# Minibinder design against an actinomycete intradiol ring-cleavage dioxygenase domain

Target sequence: MATASTVTIRLKVYDLEGDDVTALAGAAVYLWHCDREGRYSMYDEEVADENYLRGVQETDASGRVEFTSIFPACYDGRWPHMHFEVYESLESATSYTNKLRTSQLALPEDVCADVYATDGYEASVDNLAGVSLDSDNVFSDGHSLQLATVTGSVDDGYTISLNIPV

Starting minibinder, 79 residues: MEIEGDRVIVRFKYEGEEYYAIVDMKTKRIVEYSEGMEKFMLVFFDKNGKRLGAATKNSSIFEKDVKASDIVEVKVHKI

Predicted starting complex, target first:
């Protein structure tokens, strides 16, 4: 039985280049997010020499990637989210100039409320109360929004899904 | 397609079924839609054929500062 913190993240990348919309096979998707305490590995001082909750995977023939992770905390000042970047290939993911997309996905409020009521997310309850999608600097910018589709439950674990056109 | 203020209304048929989606260009998201819209991606173009953005049920990406009035064509793709 999955815990409330266990999530499956399913992303599907679509190539908009040309006349058709097609699945982008062989692309590299880099995904990262904060831990249950709201810290980012490699960046926050206390965990700056660690690299957890960061992964890169290659999309399959149908343009899909899957990650297994934990539900991110809501840290002060931001709506709950995950970061992602898409590159043309794993080889090209070593250079910023080959990046197709950098963005963030937002997590639905009702799911966040359910997760944050569980042990380990105590600070996220108050932090979530102080933010909204409409006030978040990233998600309120008026030109893109990635509000992930989430299925599952605290008891069963969650699947987080997003379509990513590039 | 039709434009009403900041909203773009897209109606189409696919395999005998009718679908619609309404995109709010202030939020850049599909705010109303018929059942089954998750099967489709909408791609938006200006008067010169330039791609301005794309939307699915759970994601959107547009060029910066795109307004509803900039859009003259929407192509629908099954995904």
């Amino acid at each position: 039985m999955a815990t409330a913190s266990t999530v499956t993240i399913r992303l599907k990348v679509y190539d908009l280049e040309g006349d058709d919309v097609t699945a982008l096979a062989g692309a590299a998707v880099y995904l990262w997010h904060c831990d249950r305490e709201g810290r980012y590995s490699m960046y926050d001082e206390e965990v700056a020499d660690e690299n957890y909750l960061r992964g890169v995977q290659e999309t399959d023939a149908s343009g899909r990637v899957e990650f297994t992770s934990i539900f991110p905390a809501c840290y002060d000042g931001r709506w709950p989210h995950m970061h992602f970047e898409v590159y043309e290939s794993l080889e090209s993911a070593t250079s910023y100039t080959n990046k197709l997309r950098t963005s963030q996905l937002a997590l639905p409020e009702d799911v966040c409320a359910d997760v944050y009521a569980t042990d380990g997310y105590e600070a996220s309850v108050d932090n979530l109360a102080g933010v909204s999608l409409d006030s978040d600097n990233v998600f309120s910018d008026g030109h893109s929004l990635q509000l992930a589709t989430v299925t599952g439950s605290v008891d069963d674990g969650y699947t987080i899904s997003l379509n990513i056109p590039v | 397609m039709e434009i009403e203020g900041d909203r773009v209304i897209v109606r189409f048929k696919y395999e005998g079924e009718e679908y619609y989606a309404i995109v709010d260009m202030k939020t850049k998201r599909i705010v109303e839609y018929s059942e089954g819209m998750e099967k489709f991606m909408l791609v938006f173009f200006d008067k010169n054929g330039k791609r301005l953005g794309a939307a699915t049920k759970n994601s959107s990406i547009f060029e910066k500062d795109v307004k509803a009035s900039d859009i003259v064509e929407v192509k629908v793709h099954k995904i």

## The site

The target was an intradiol ring-cleavage dioxygenase domain-containing protein from Actinomycetes. In the starting complex, binder N58 to F62 ran alongside target H143 to L147, pairing backbone to backbone. Nearby, the binder's sheet covered a largely hydrophobic patch of target Y14, L16, V21 and P165, bordered by the acidic loop residues D19 and D20.

All structures and binding effects here were computed, and none was measured. Each variant was built on the running best and compared with it.

## The hydrophobic patch and the paired strand

Summary for M41L with S60P: a predicted setback. Binder M41 had packed against target Y14, V21 and P165, while S60 hydrogen-bonded to L145 and Q146. The variant could not be placed reliably on the target. Proline lacks the amide hydrogen used in strand pairing, and leucine reaches less far than methionine, so either swap could have been responsible.

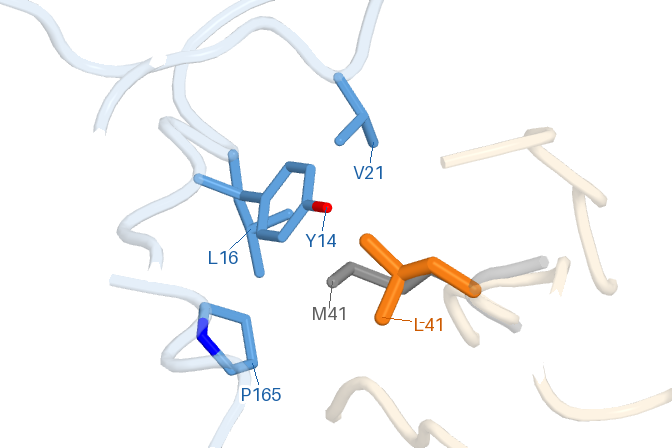
M41L near target Y14, L16, V21 and P165, with the old side chain in gray, the new one in orange and target residues in blue. Each close-up shows one of several predicted models, with close polar atoms joined by dashes; some don't hold up in repeat predictions, and the text doesn't count them.

## The flanking loops

The combined K28V and R51Y change was predicted to hurt binding badly. Binder K28 had lain against target G142 and H143, hydrogen-bonding to the G142 backbone. R51 had both packed and hydrogen-bonded with target L16. No dependable pose emerged. Both swaps removed long, flexible hydrogen-bond donors, and their effects could not be separated.

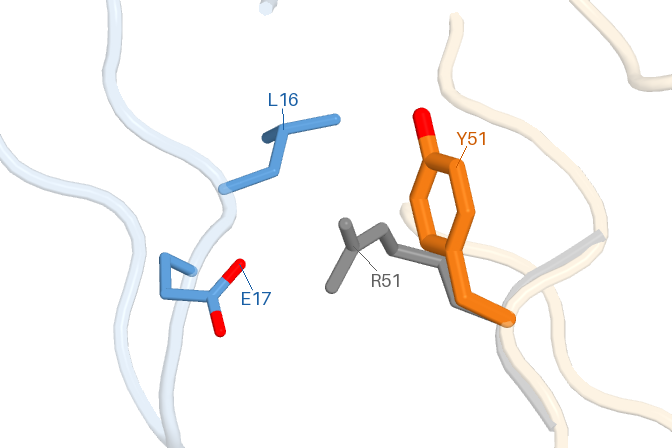
R51Y near target L16 and E17, with the variant laid onto the earlier design's pose.

Variant R51K with I79L, scored against the target, showed a loss in predicted affinity. Binder I79 had rested on target Y14, and R51 on L16, but the new binding mode was uncertain. Although both swaps were conservative, lysine has fewer hydrogen-bond donors than arginine, and leucine branches differently from isoleucine. Either difference may have mattered.

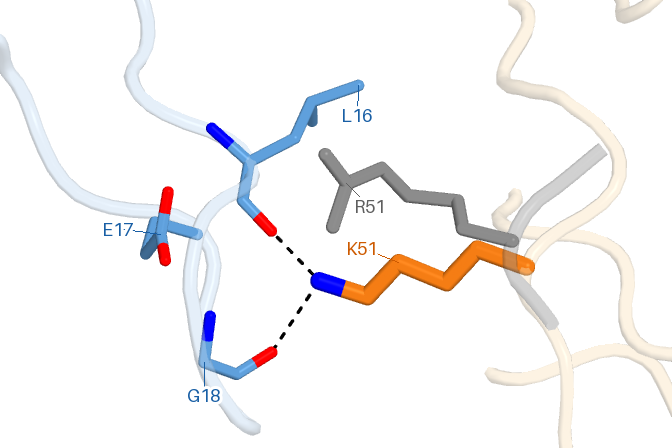
R51K near target L16, E17 and G18.

Summary for E63Y: a large predicted setback. Binder E63, just past the paired strand, had only grazed target H143, yet the tyrosine variant had no trustworthy pose. That faint contact did not explain so large an effect.

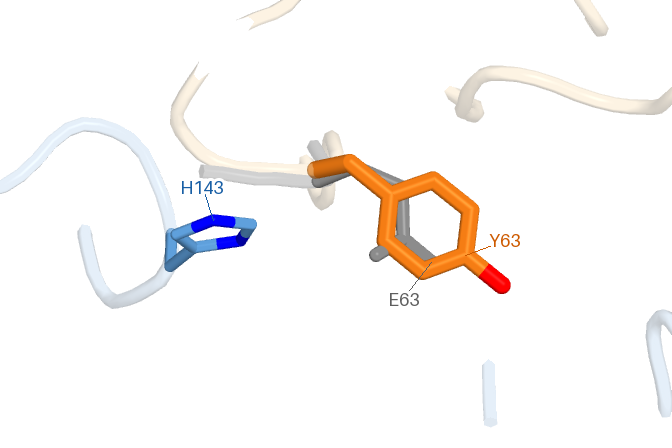
E63Y near target H143.

The M37N change was predicted to be neutral for binding. Neither side chain held a lasting target contact from this binder loop, which probably made the move from nonpolar to polar unimportant. The starting design remained the running best.

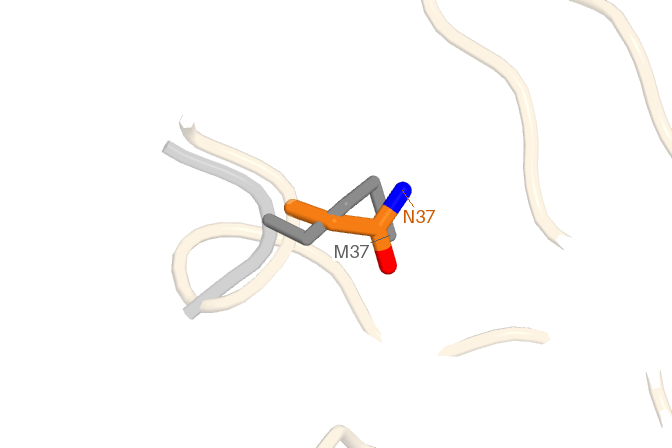
M37N, with no target residue close enough to be drawn.

## Around target Y14 to V21

Variant V43L, scored against the target, gave a gain in predicted affinity. On the same binder strand as M41, valine had scarcely reached target V21, whereas leucine packed against both V21 and D19. Its extra carbon plausibly filled a gap.

Elsewhere, binder F45 met target D19, T56 gained a hydrogen bond to N163, and R51 moved its hydrogen bond from the backbone of L16 to that of G18. Binder A54 lost contact with target L16. This variant became the running best.

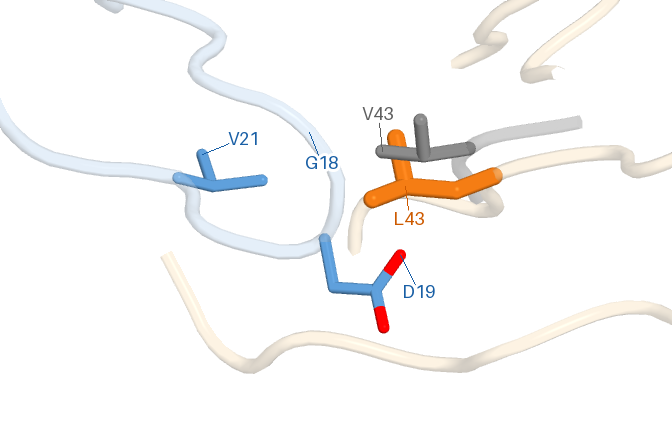
V43L near target G18, D19 and V21.

Summary for I79V: a predicted setback. The binder's terminal residue still touched target Y14, though with one carbon fewer it may have covered the ring less well. Binder T56 lost its hydrogen bond to target N163, I61 shifted from S144 to P165, and S59 gained packing against Q146.

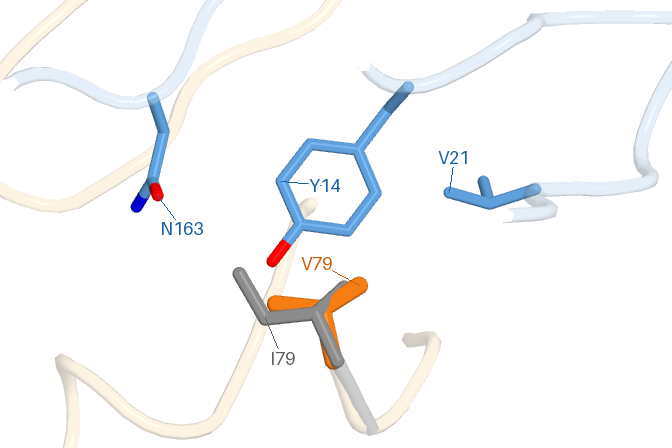
I79V near target Y14, V21 and N163.

The R51H change was expected to hurt binding severely. Arginine had lain along target L16 while hydrogen-bonding to the G18 backbone, and histidine left the complex without a reliable pose. A short, mostly uncharged ring probably could not do both jobs. This single swap showed that position 51 was sensitive in its own right.

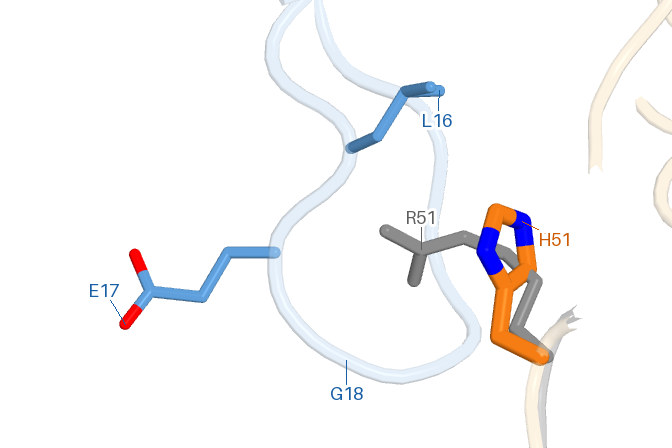
R51H near target L16, E17 and G18.

## Beside target T149 and N163

Variant S59T, scored against the target, lost predicted affinity. Threonine kept serine's hydrogen bond to the target N163 backbone and added packing against N163 and P165, but binder F62 lost a backbone hydrogen bond to H143. The extra methyl may have nudged the paired strand out of position, costing more than the new packing returned.

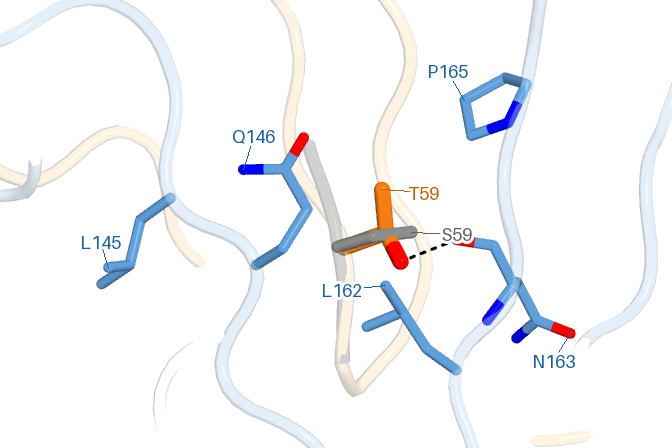
S59T near target L145, Q146, L162, N163 and P165.

Summary for K57H: a predicted improvement. Lysine, in the binder loop leading into the paired strand, had made no stable target contact. Histidine hydrogen-bonded to target T149, and binder I61 picked up packing against P165. The compact ring probably presented a polar group to the threonine more steadily than a mobile lysine could. K57H joined V43L in the running best.

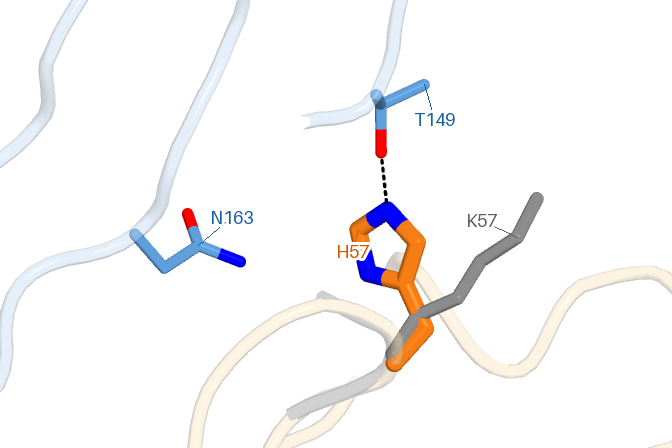
K57H near target T149 and N163.

## The acidic loop and the rim

The combined T27K and H77F change was predicted to help binding. Binder position 27 stayed peripheral, brushing target L145 as threonine and D134 as lysine. On the binder's last strand, H77 had touched target V21 and hydrogen-bonded to the D19 backbone, whereas F77 packed against D20 and V21.

Binder R51 formed a salt bridge with target D19 and moved its hydrogen bond from G18 back to L16, which L43 now also touched. Binder I61 let go of target P165, and K75 of D19. Phenylalanine may have suited the nonpolar V21, and lysine the acidic D134, but neither swap was tested alone. Both were carried forward.

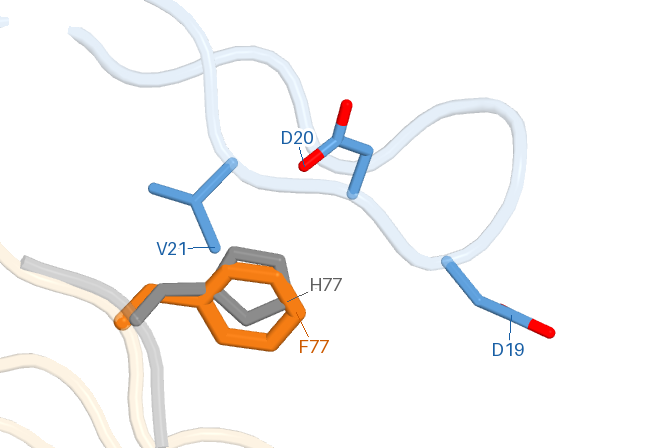
H77F near target D19, D20 and V21.

Variant I79M, scored against the target, showed a drop in predicted affinity. Methionine kept the contact with target Y14 and reached N163. However, binder M41 lost target P165, L43 lost L16, and R51's hydrogen bond returned to G18. A new salt bridge from binder K75 to target D19 and renewed I61 packing on P165 evidently did not compensate. Since shorter valine had also done worse, isoleucine's particular shape seemed to matter.

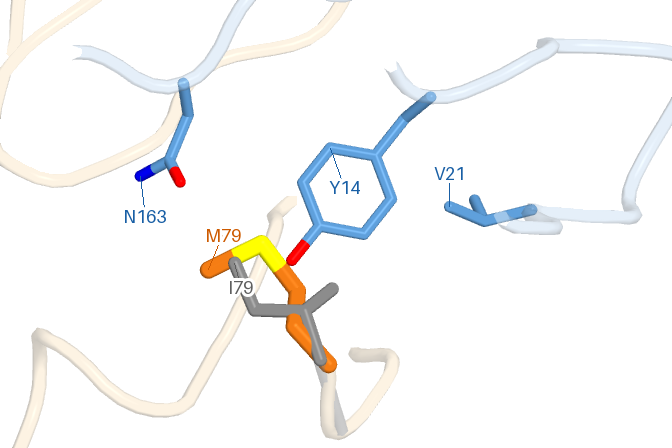
I79M near target Y14, V21 and N163.

Summary for R51S: a predicted setback. Serine kept none of arginine's interactions, giving up the packing and hydrogen bond at target L16 and the salt bridge to D19. Binder M41 and L43 also lost target P165 and L16, respectively. Together with the other replacements here, this suggested that the loop called for arginine's combination of reach and a charged guanidinium group.

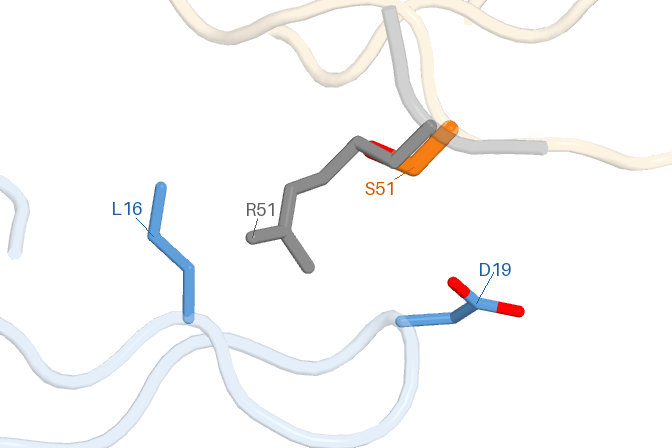
R51S near target L16 and D19.

## The binder's outer positions

The combined E17K and I71V change was predicted to be neutral for binding. Neither binder strand position 17 nor loop position 71 engaged the target persistently, before or after, which probably explained why even a charge reversal was tolerated. Neither swap was kept.

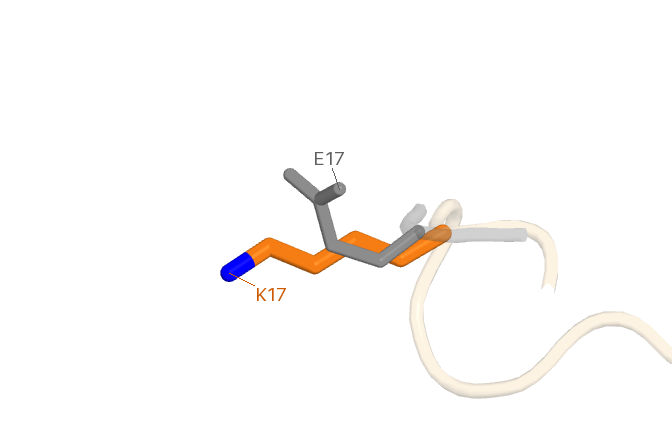
E17K, with no target residue close enough to be drawn.

Variant D65N with I71V, scored against the target, left predicted affinity about the same. Both binder loop positions remained without regular target contacts, so removing a charge and trimming a methyl apparently had little to act on. The running best was unchanged.

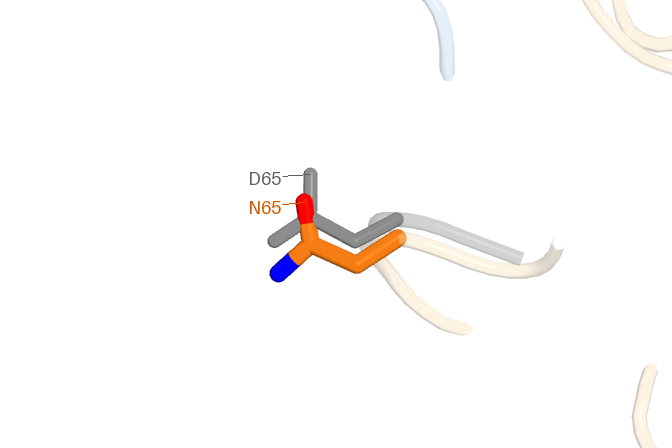
D65N, with no target residue close enough to be drawn.

## What this target wants from a binder

The best design carried T27K, V43L, K57H and H77F. Its predicted binding was far better than the start's, and its interface was modelled with confidence.

Final sequence: MEIEGDRVIVRFKYEGEEYYAIVDMKKKRIVEYSEGMEKFMLLFFDKNGKRLGAATHNSSIFEKDVKASDIVEVKVFKI

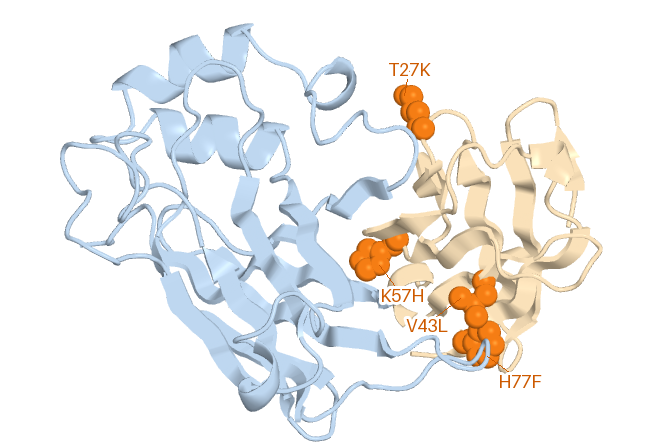
The final complex, with the target in pale blue, the binder in pale orange and side chains that differ from the start as orange spheres.

The predictions favored an intact backbone pairing from binder N58, S60 and F62 to target L147, L145 and H143. Beside it, they favored small polar side chains: serine at 59 against target N163 and histidine at 57 against T149. Binder K28 and N58 also supplied hydrogen bonds, though their individual contributions were not isolated.

Over target Y14, L16, V21 and P165, they favored closely fitted hydrophobic residues, namely leucine at binder 43 and isoleucine at 79, accompanied by M41 and F77, which were examined only in double swaps. At the acidic loop they favored arginine at binder 51, spanning target L16 and D19.

They argued against replacing R51, resizing I79, branching at 59 or placing tyrosine at 63. Proline in the paired strand was suspect on chemical grounds but was never tested alone. The swaps at binder 17, 37, 65 and 71 made little predicted difference.